Scientist: A leucine on a helix, with isoleucines nearby, lies at the centre of this site on a replication protein from Bacillaceae.

The target is: MAKYRMIQTNFWTNPIVSEEMTPEDKYFFLYLLTNPHTTQIGIYRITKKQMAFDTGYSIETIHSLMDRMDRHHDVIRYNPDTRELAIKNWGKYNLHKGGKPINDCIISELQEVQDTSLIPYI

The starting minibinder, 92 residues long, is: QPSSSEKKRAIIAFLLFLLLFLISNGDSEKAAKLKSRAQRLLEKAQRSRSGISSVAFDEARSAFSSFASSGEFDLDAMEALLDIFEKILDSQ

Predicted starting complex, target first:
């Protein structure tokens, strides 16, 4: 079964991405937006070990990139206790009027969120 | 029968669903008022310590399910849902 995540072309025109991100920042941010653990609502569980495995970076590099995404670029939030990652502004780009199957998926995913303080950022 | 904790989480999820779509798609005066109302109700739901009755919860779940399955997210429908959630949360 194929599973897709589409990226809007305005990713490249976002001033943070175009003007502030290094090439490694851009690659890692695209990875966070498109990996198989992503969900419809933009909050998903993932370990830093899994990020290292998927991207080929060392765990130390993942720590640095995650800190840059969260604290410097302000494009994600990560709860290391629950291992939940939230993509900032995901809803603006990815949550549109949908039919019943999509909306049921959204509700089911919202019910599984452990750290509900992440939800205002998506 | 869901537990008190499960009912609370479901109501929170329903409110978060409405809030997400109001944040993403609403820029009218009515949408702004509904967003503020949803935020207030979410805070109330999160701090609630008493259980929601099974009858009240079934009403809320049924109303939300009808809304979500319609594919219609008009502001009047959202307002009607917030009325139901507020009634439930105020009756604690």
């Amino acid at each position: 079964m194929a599973k897709y995540r589409m990226i809007q072309t305005n990713f490249w025109t976002n001033p943070i991405v175009s003007e502030e991100m290094t090439p490694e920042d851009k690659y890692f941010f695209l990875y966070l937006l498109t990996n198989p653990h992503t969900t419809q609502i933009g909050i998903y569980r993932i370990t830093k070990k899994q990020m290292a495995f998927d991207t080929g970076y060392s765990i130390e590099t993942i720590h640095s990139l995650m800190d840059r995404m969260d604290r410097h670029h302000d494009v994600i939030r990560y709860n290391p206790d629950t291992r939940e990652l939230a993509i900032k502004n995901w809803g603006k780009y990815n949550l549109h009027k949908g039919g019943k199957p999509i909306n049921d998926c959204i509700i089911s995913e919202l019910q599984e969120v452990q750290d509900t303080s992440l939800i205002p950022y998506i | 029968q869901p537990s008190s904790s499960e009912k609370k989480r479901a109501i929170i999820a329903f409110l978060l669903f409405l809030l997400l779509f109001l944040i993403s798609n609403g820029d009218s005066e009515k949408a702004a008022k509904l967003k503020s109302r949803a935020q207030r109700l979410l805070e109330k739901a999160q701090r609630s310590r008493s259980g929601i009755s099974s009858v009240a919860f079934d009403e809320a779940r049924s109303a939300f399910s009808s809304f979500a399955s319609s594919g219609e997210f008009d502001l009047d429908a959202m307002e009607a849902l917030l009325d139901i959630f507020e009634k439930i949360l105020d009756s604690q």

Binder F21, on helix 1, touches target L95, H96 and I106, while loop residue F73 meets target K97 and N103. How does F21W+F73W compare with the start in affinity?

Colleague: All structures and outcomes here are computed, with no experimental confirmation. This mutant is predicted to fall short, so the start remains the working design. No reliable binding arrangement emerges; perhaps one or both tryptophans are too bulky.

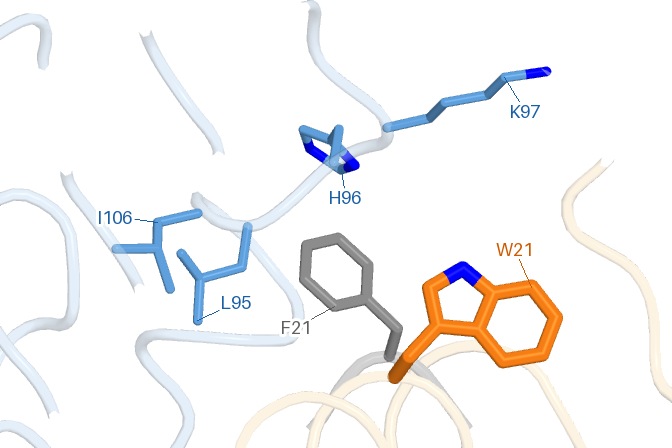
F21W beside target L95, H96 and I106, with the old side chain gray, the new one orange and target residues blue. In every panel, a dashed line is a polar contact in that particular model; the text follows the consensus of the predictions, so the two can differ.

Scientist: On helix 1, R9 and S24 hydrogen-bond to the target backbone at Q111 and G91, respectively. How would R9K+S24M fare?

Colleague: Likely on par, so the working design stays. K9 only grazes target Q111, M24 rests against target G91 and L95, and binder S69 leaves target K100. New packing may offset the lost hydrogen bonds.

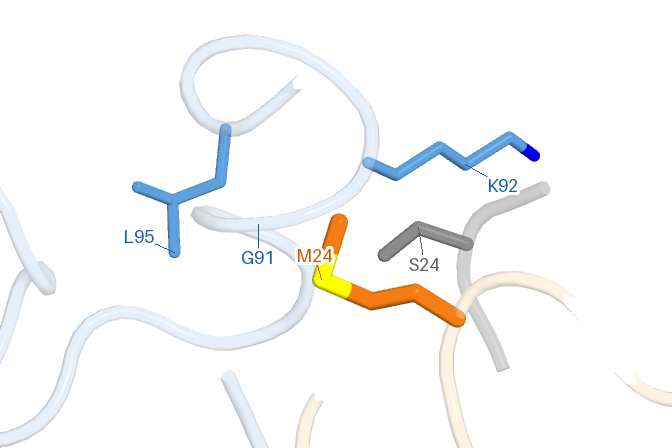
S24M beside target G91, K92 and L95.

Scientist: Binder F17, on helix 1, contacts target N103, I106, I107 and L110, and F64, on helix 3, also meets I107. Would R9E+F17N+F64I hurt binding?

Colleague: Yes, it's predicted to hurt, leaving no dependable placement. Asparagine seems poorly suited to that oily patch, though the charge reversal or the smaller I64 could also contribute.

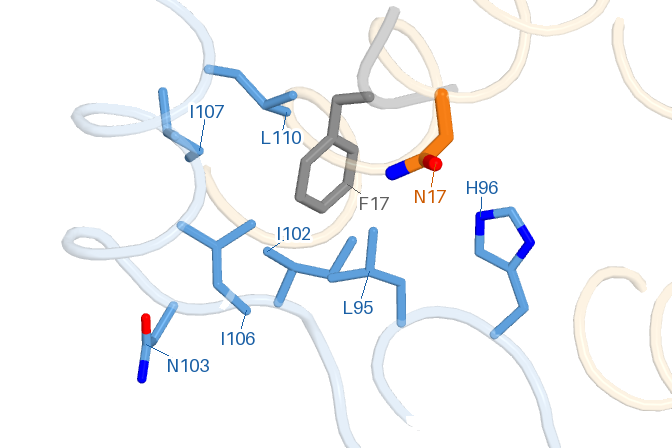
F17N beside target N103, I106, I107 and L110.

Scientist: Binder S69, on helix 3, touches target K100, and R9 still bonds to target Q111. How does R9Y+S69Q compare?

Colleague: It is predicted to trail the working design. Its placement is uncertain, so contacts cannot explain why.

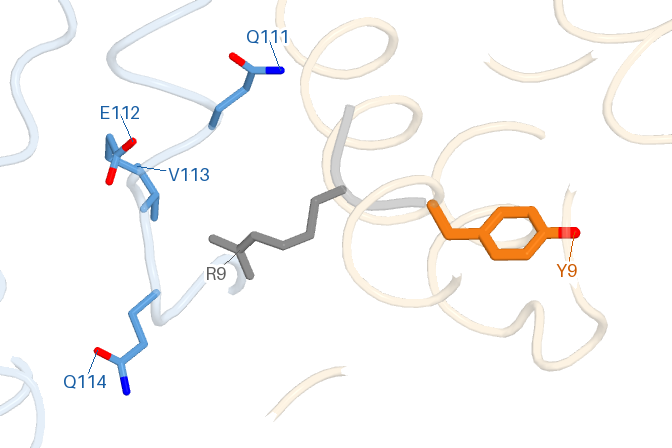
R9Y overlaid on the earlier pose, near target Q111, V113 and Q114.

Scientist: Back to F21, by target L95, and F73, by target K97. Were the binder to carry F21I+F73L, how would it fare?

Colleague: Likely worse, with no convincing complex. Both larger and smaller replacements lose ground, suggesting that shape matters at one or both positions in this design.

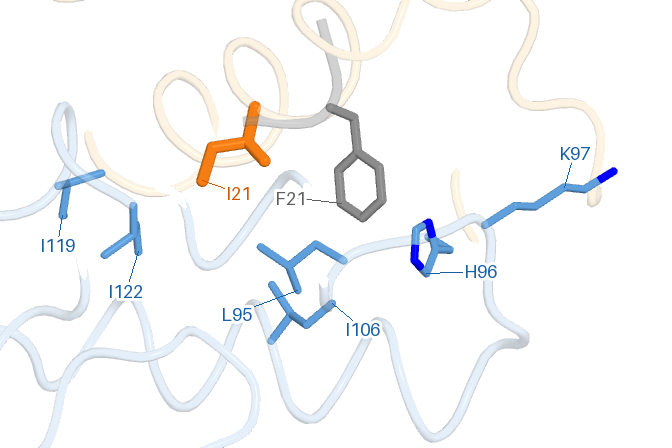
F21I overlaid on the earlier pose, near target L95, H96 and I106.

Scientist: Binder loop residue E72 forms a salt bridge with target K97, while F64 covers target I107. Would F64E+E72D hurt?

Colleague: Yes, weaker binding is expected, and the geometry is unresolved. Burying a charge against isoleucine is probably costly, and the shorter aspartate may not reach the lysine.

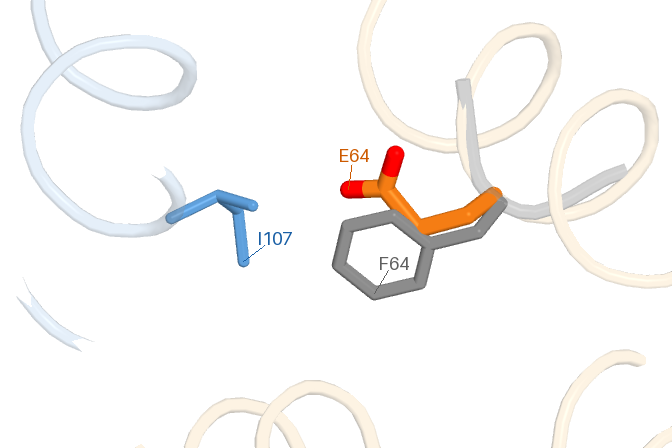
F64E overlaid on the earlier pose, near target I107.

Scientist: I12, on helix 1, has no consistent target contact, and S24 bonds to target G91. How does I12V+S24H compare?

Colleague: It is predicted to outperform the working design and takes its place. H24 lies against target G91, K92 and I122, hydrogen-bonding to the I122 backbone, although binder F21 loses target I106 and binder S69 loses target K100. V12 makes no lasting contact. Histidine's ability to both pack and bond may explain the gain, but neither change is isolated.

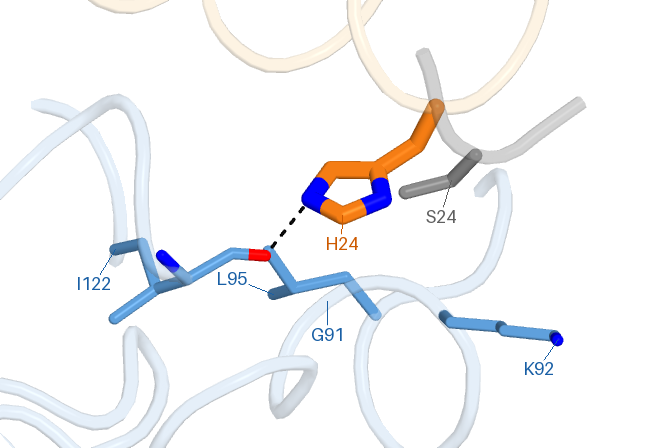
S24H beside target G91, K92 and I122.

Scientist: Along helix 1, L16 now touches target L110, T116 and I119, and L20 touches target L95 and I122. How would L16Q+L20M fare?

Colleague: Likely far better, and this becomes the working design. The binder shifts, setting Q16 against target T116, I119 and P120, and M20 against target P120 and I122. R9 bonds to the target's V113 backbone and touches its Q114, while A10 meets target Q111. Binder A13 loses Q111, and F17 leaves target N103 and I107. Polar glutamine and flexible methionine may allow a better seating of the whole helix.

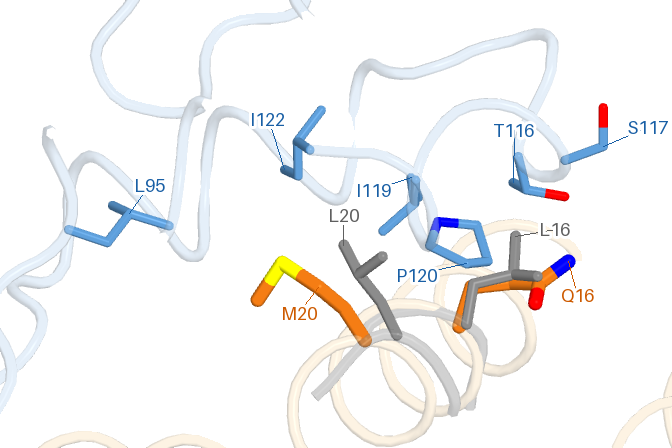
L16Q+L20M near target T116, I119, P120 and I122, with the old binder overlaid on the new pose.

Scientist: Binder P2 sits in a loop without steady target contact, and A10, on helix 1, touches target Q111. Would P2M+A10F hurt?

Colleague: Yes, it's predicted to hurt badly. M2 stays unengaged and F10 still meets Q111. Binder Q16 and A68 gain hydrogen bonds to target T116 and N103, but binder F14 loses target I107 and Q111. The added ring may displace its neighbour.

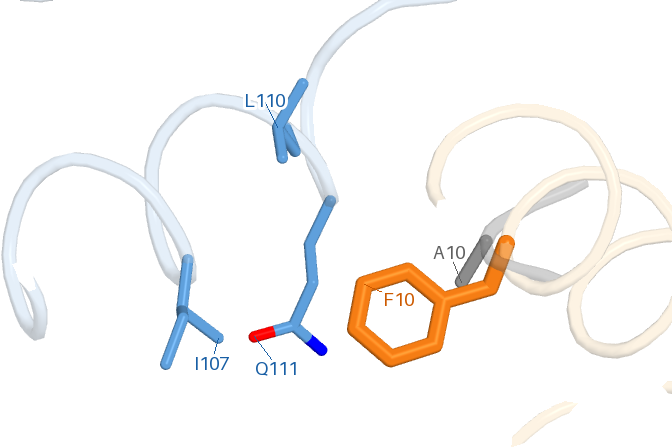
A10F beside target I107, L110 and Q111.

Scientist: F17 now nestles among target L95, L110, I119 and I122, with A10 still against target Q111. How does A10S+F17Y compare?

Colleague: Its predicted affinity falls far short. S10 only brushes Q111, and Y17 contacts target I106 and L110, losing the rest of the patch. A hydroxyl may be unwelcome in that nonpolar setting, though serine could share the blame.

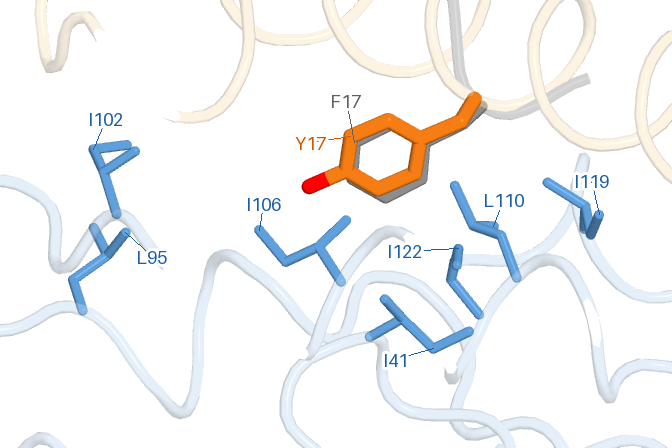
F17Y among target L95, I106, L110, I119 and I122.

Scientist: Binder V12 now touches target T116, and F64 touches target I107 and L110. How would V12L+F64Y fare?

Colleague: Likely far worse. L12 disengages, while Y64 hydrogen-bonds to target N103 and D104. The binder shifts, recovering earlier contacts through A13 and F17 but losing those of R9 with target V113 and Q114, and of A10 with target Q111. The new bonds apparently cannot compensate for that reseating.

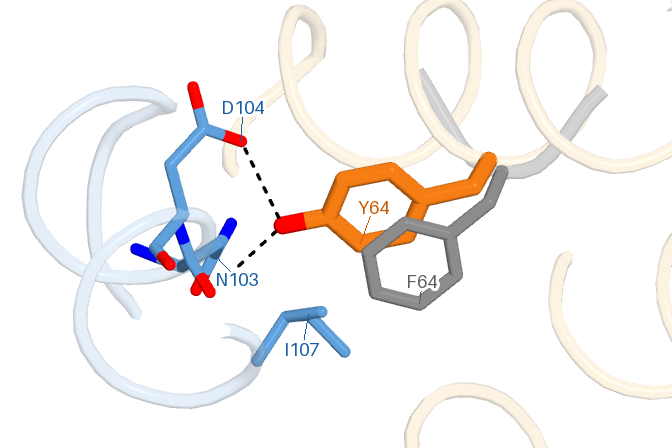
F64Y near target N103, D104 and I107, with the old binder overlaid on the new pose.

Scientist: A13, on helix 1, shares target L110 with F64. Would A13Y+F64Y hurt?

Colleague: Yes, a large loss is predicted, with no trustworthy arrangement. Tyrosine may not fit where alanine sits, but F64Y also appears in the previous mutant and could be responsible.

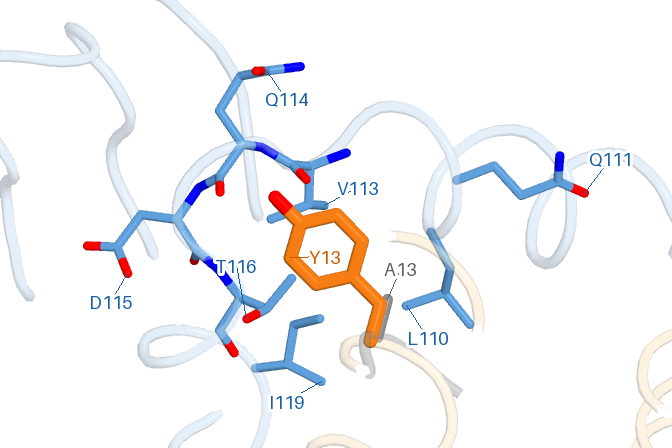
A13Y overlaid on the earlier pose, near target L110, Q111 and V113.

Scientist: With A10 against target Q111 and F64 against target I107 and L110, how does A10P+F64A compare?

Colleague: It is predicted to fall far behind. The binder moves, P10 loses contact and A64 hardly reaches I107. Binder F73 gains target N103, but F17 loses target I119 and binder R61 loses I107. Proline may distort the helix, while alanine probably leaves a gap.

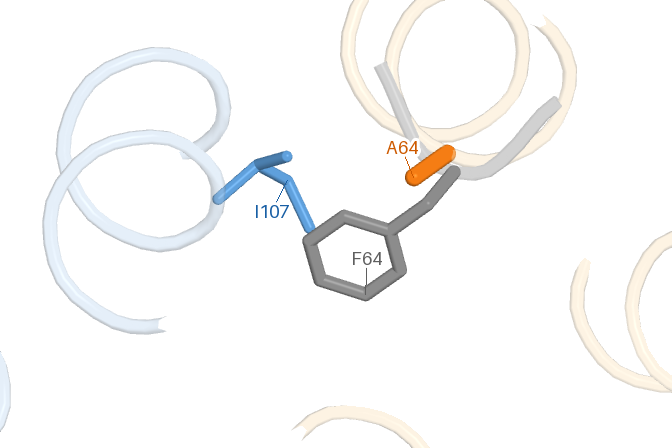
F64A near target I107, with the old binder overlaid on the new pose.

Scientist: F17 occupies the patch around target L110, while F21 no longer has a steady partner. How would F17V+F21W fare?

Colleague: Likely far worse, without a credible placement. Valine may be too short for the patch, and it favors helices less; the tryptophan's part is unclear.

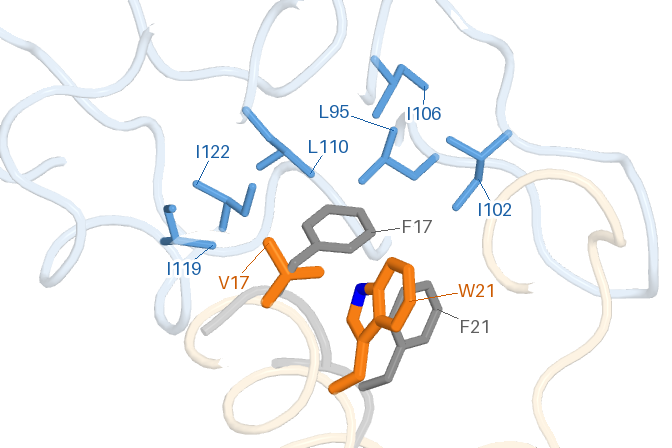
F17V+F21W overlaid on the earlier pose, near target L95, L110, I119 and I122.

Scientist: Binder R61, on helix 3, leans on target I107 and hydrogen-bonds to target Q111. Would changing it alongside those phenylalanines, in F17V+F21Y+R61K, hurt?

Colleague: Yes, it's predicted to hurt greatly, again with unresolved geometry. The recurring F17V is a plausible cause, though lysine may also miss arginine's bond.

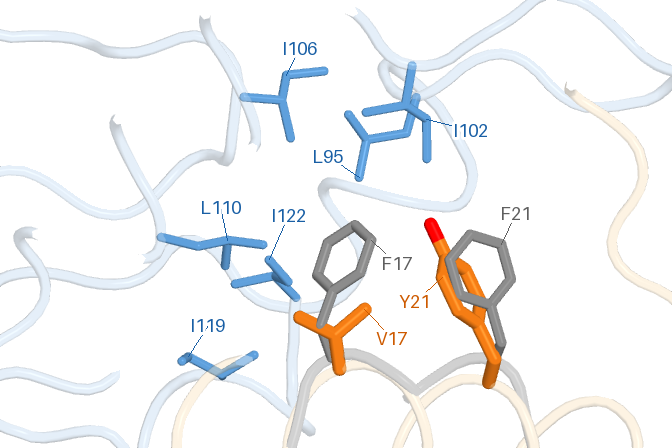
F17V+F21Y overlaid on the earlier pose, near target L95, L110, I119 and I122.

Scientist: Binder A60 and A68, on helix 3, and F73, in the loop, currently lack stable target contacts. How does A60L+A68L+F73Y compare?

Colleague: It is predicted to outperform the working design by a wide margin, and all three changes are kept. L68 reaches target N103, I106 and I107, while L60 and Y73 remain unengaged. Added nonpolar packing is the likeliest reason, though the other changes might support the binder's fold.

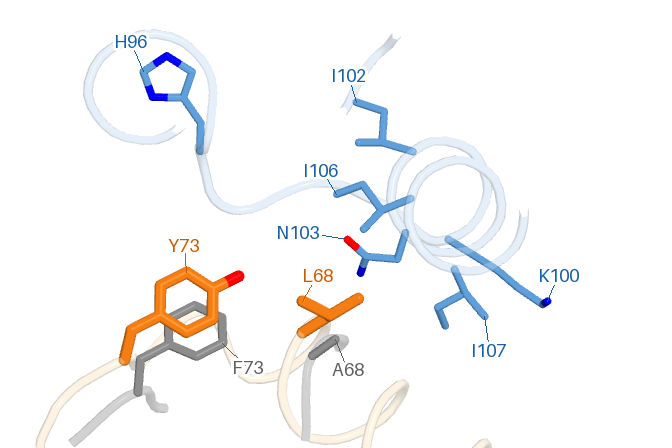
A68L+F73Y near target N103, I106 and I107.

Scientist: Which design is best overall?

Colleague: That mutant, which carries I12V+L16Q+L20M+S24H+A60L+A68L+F73Y. Its interface is confidently modelled, and it is predicted to bind far better than the start.

Its sequence is: QPSSSEKKRAIVAFLQFLLMFLIHNGDSEKAAKLKSRAQRLLEKAQRSRSGISSVAFDELRSAFSSFLSSGEYDLDAMEALLDIFEKILDSQ

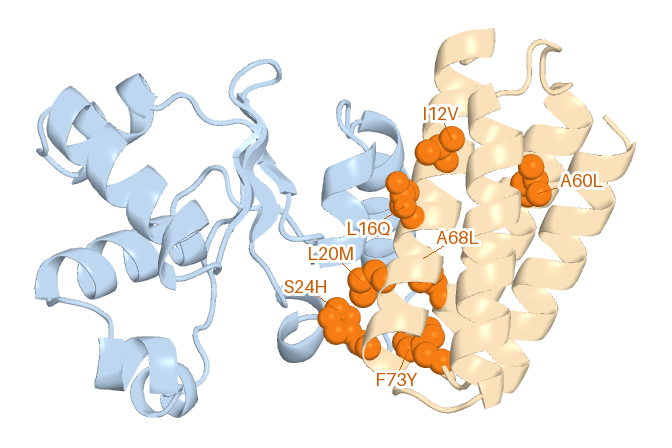
The final complex, with the target pale blue, the binder pale orange and side chains that differ from the start as orange spheres.

Scientist: What does this target want from a binder?

Colleague: The predictions favor nonpolar cover for its leucines and isoleucines. On helix 1, F17 fills the patch of target L95, I106, L110, I119 and I122, while binder F14 joins F64 of helix 3 over target I107 and L110. Binder L68 extends that cover toward target N103, and flexible M20 meets target P120 and I122.

At the edges, they favor long polar side chains: R9 and Q16 bond to the target backbone at V113 and T116, and R61 bonds to target Q111. Where helix 1 approaches closely, compact A10, V12 and A13 appear to suit. Binder H24 is retained but is not among the final contacts.

Since every mutant combines changes, single-position lessons remain inferences. Still, the predictions argue against shrinking binder F17 or F64, making either more polar, adding bulk at the compact positions, or putting proline at binder position 10.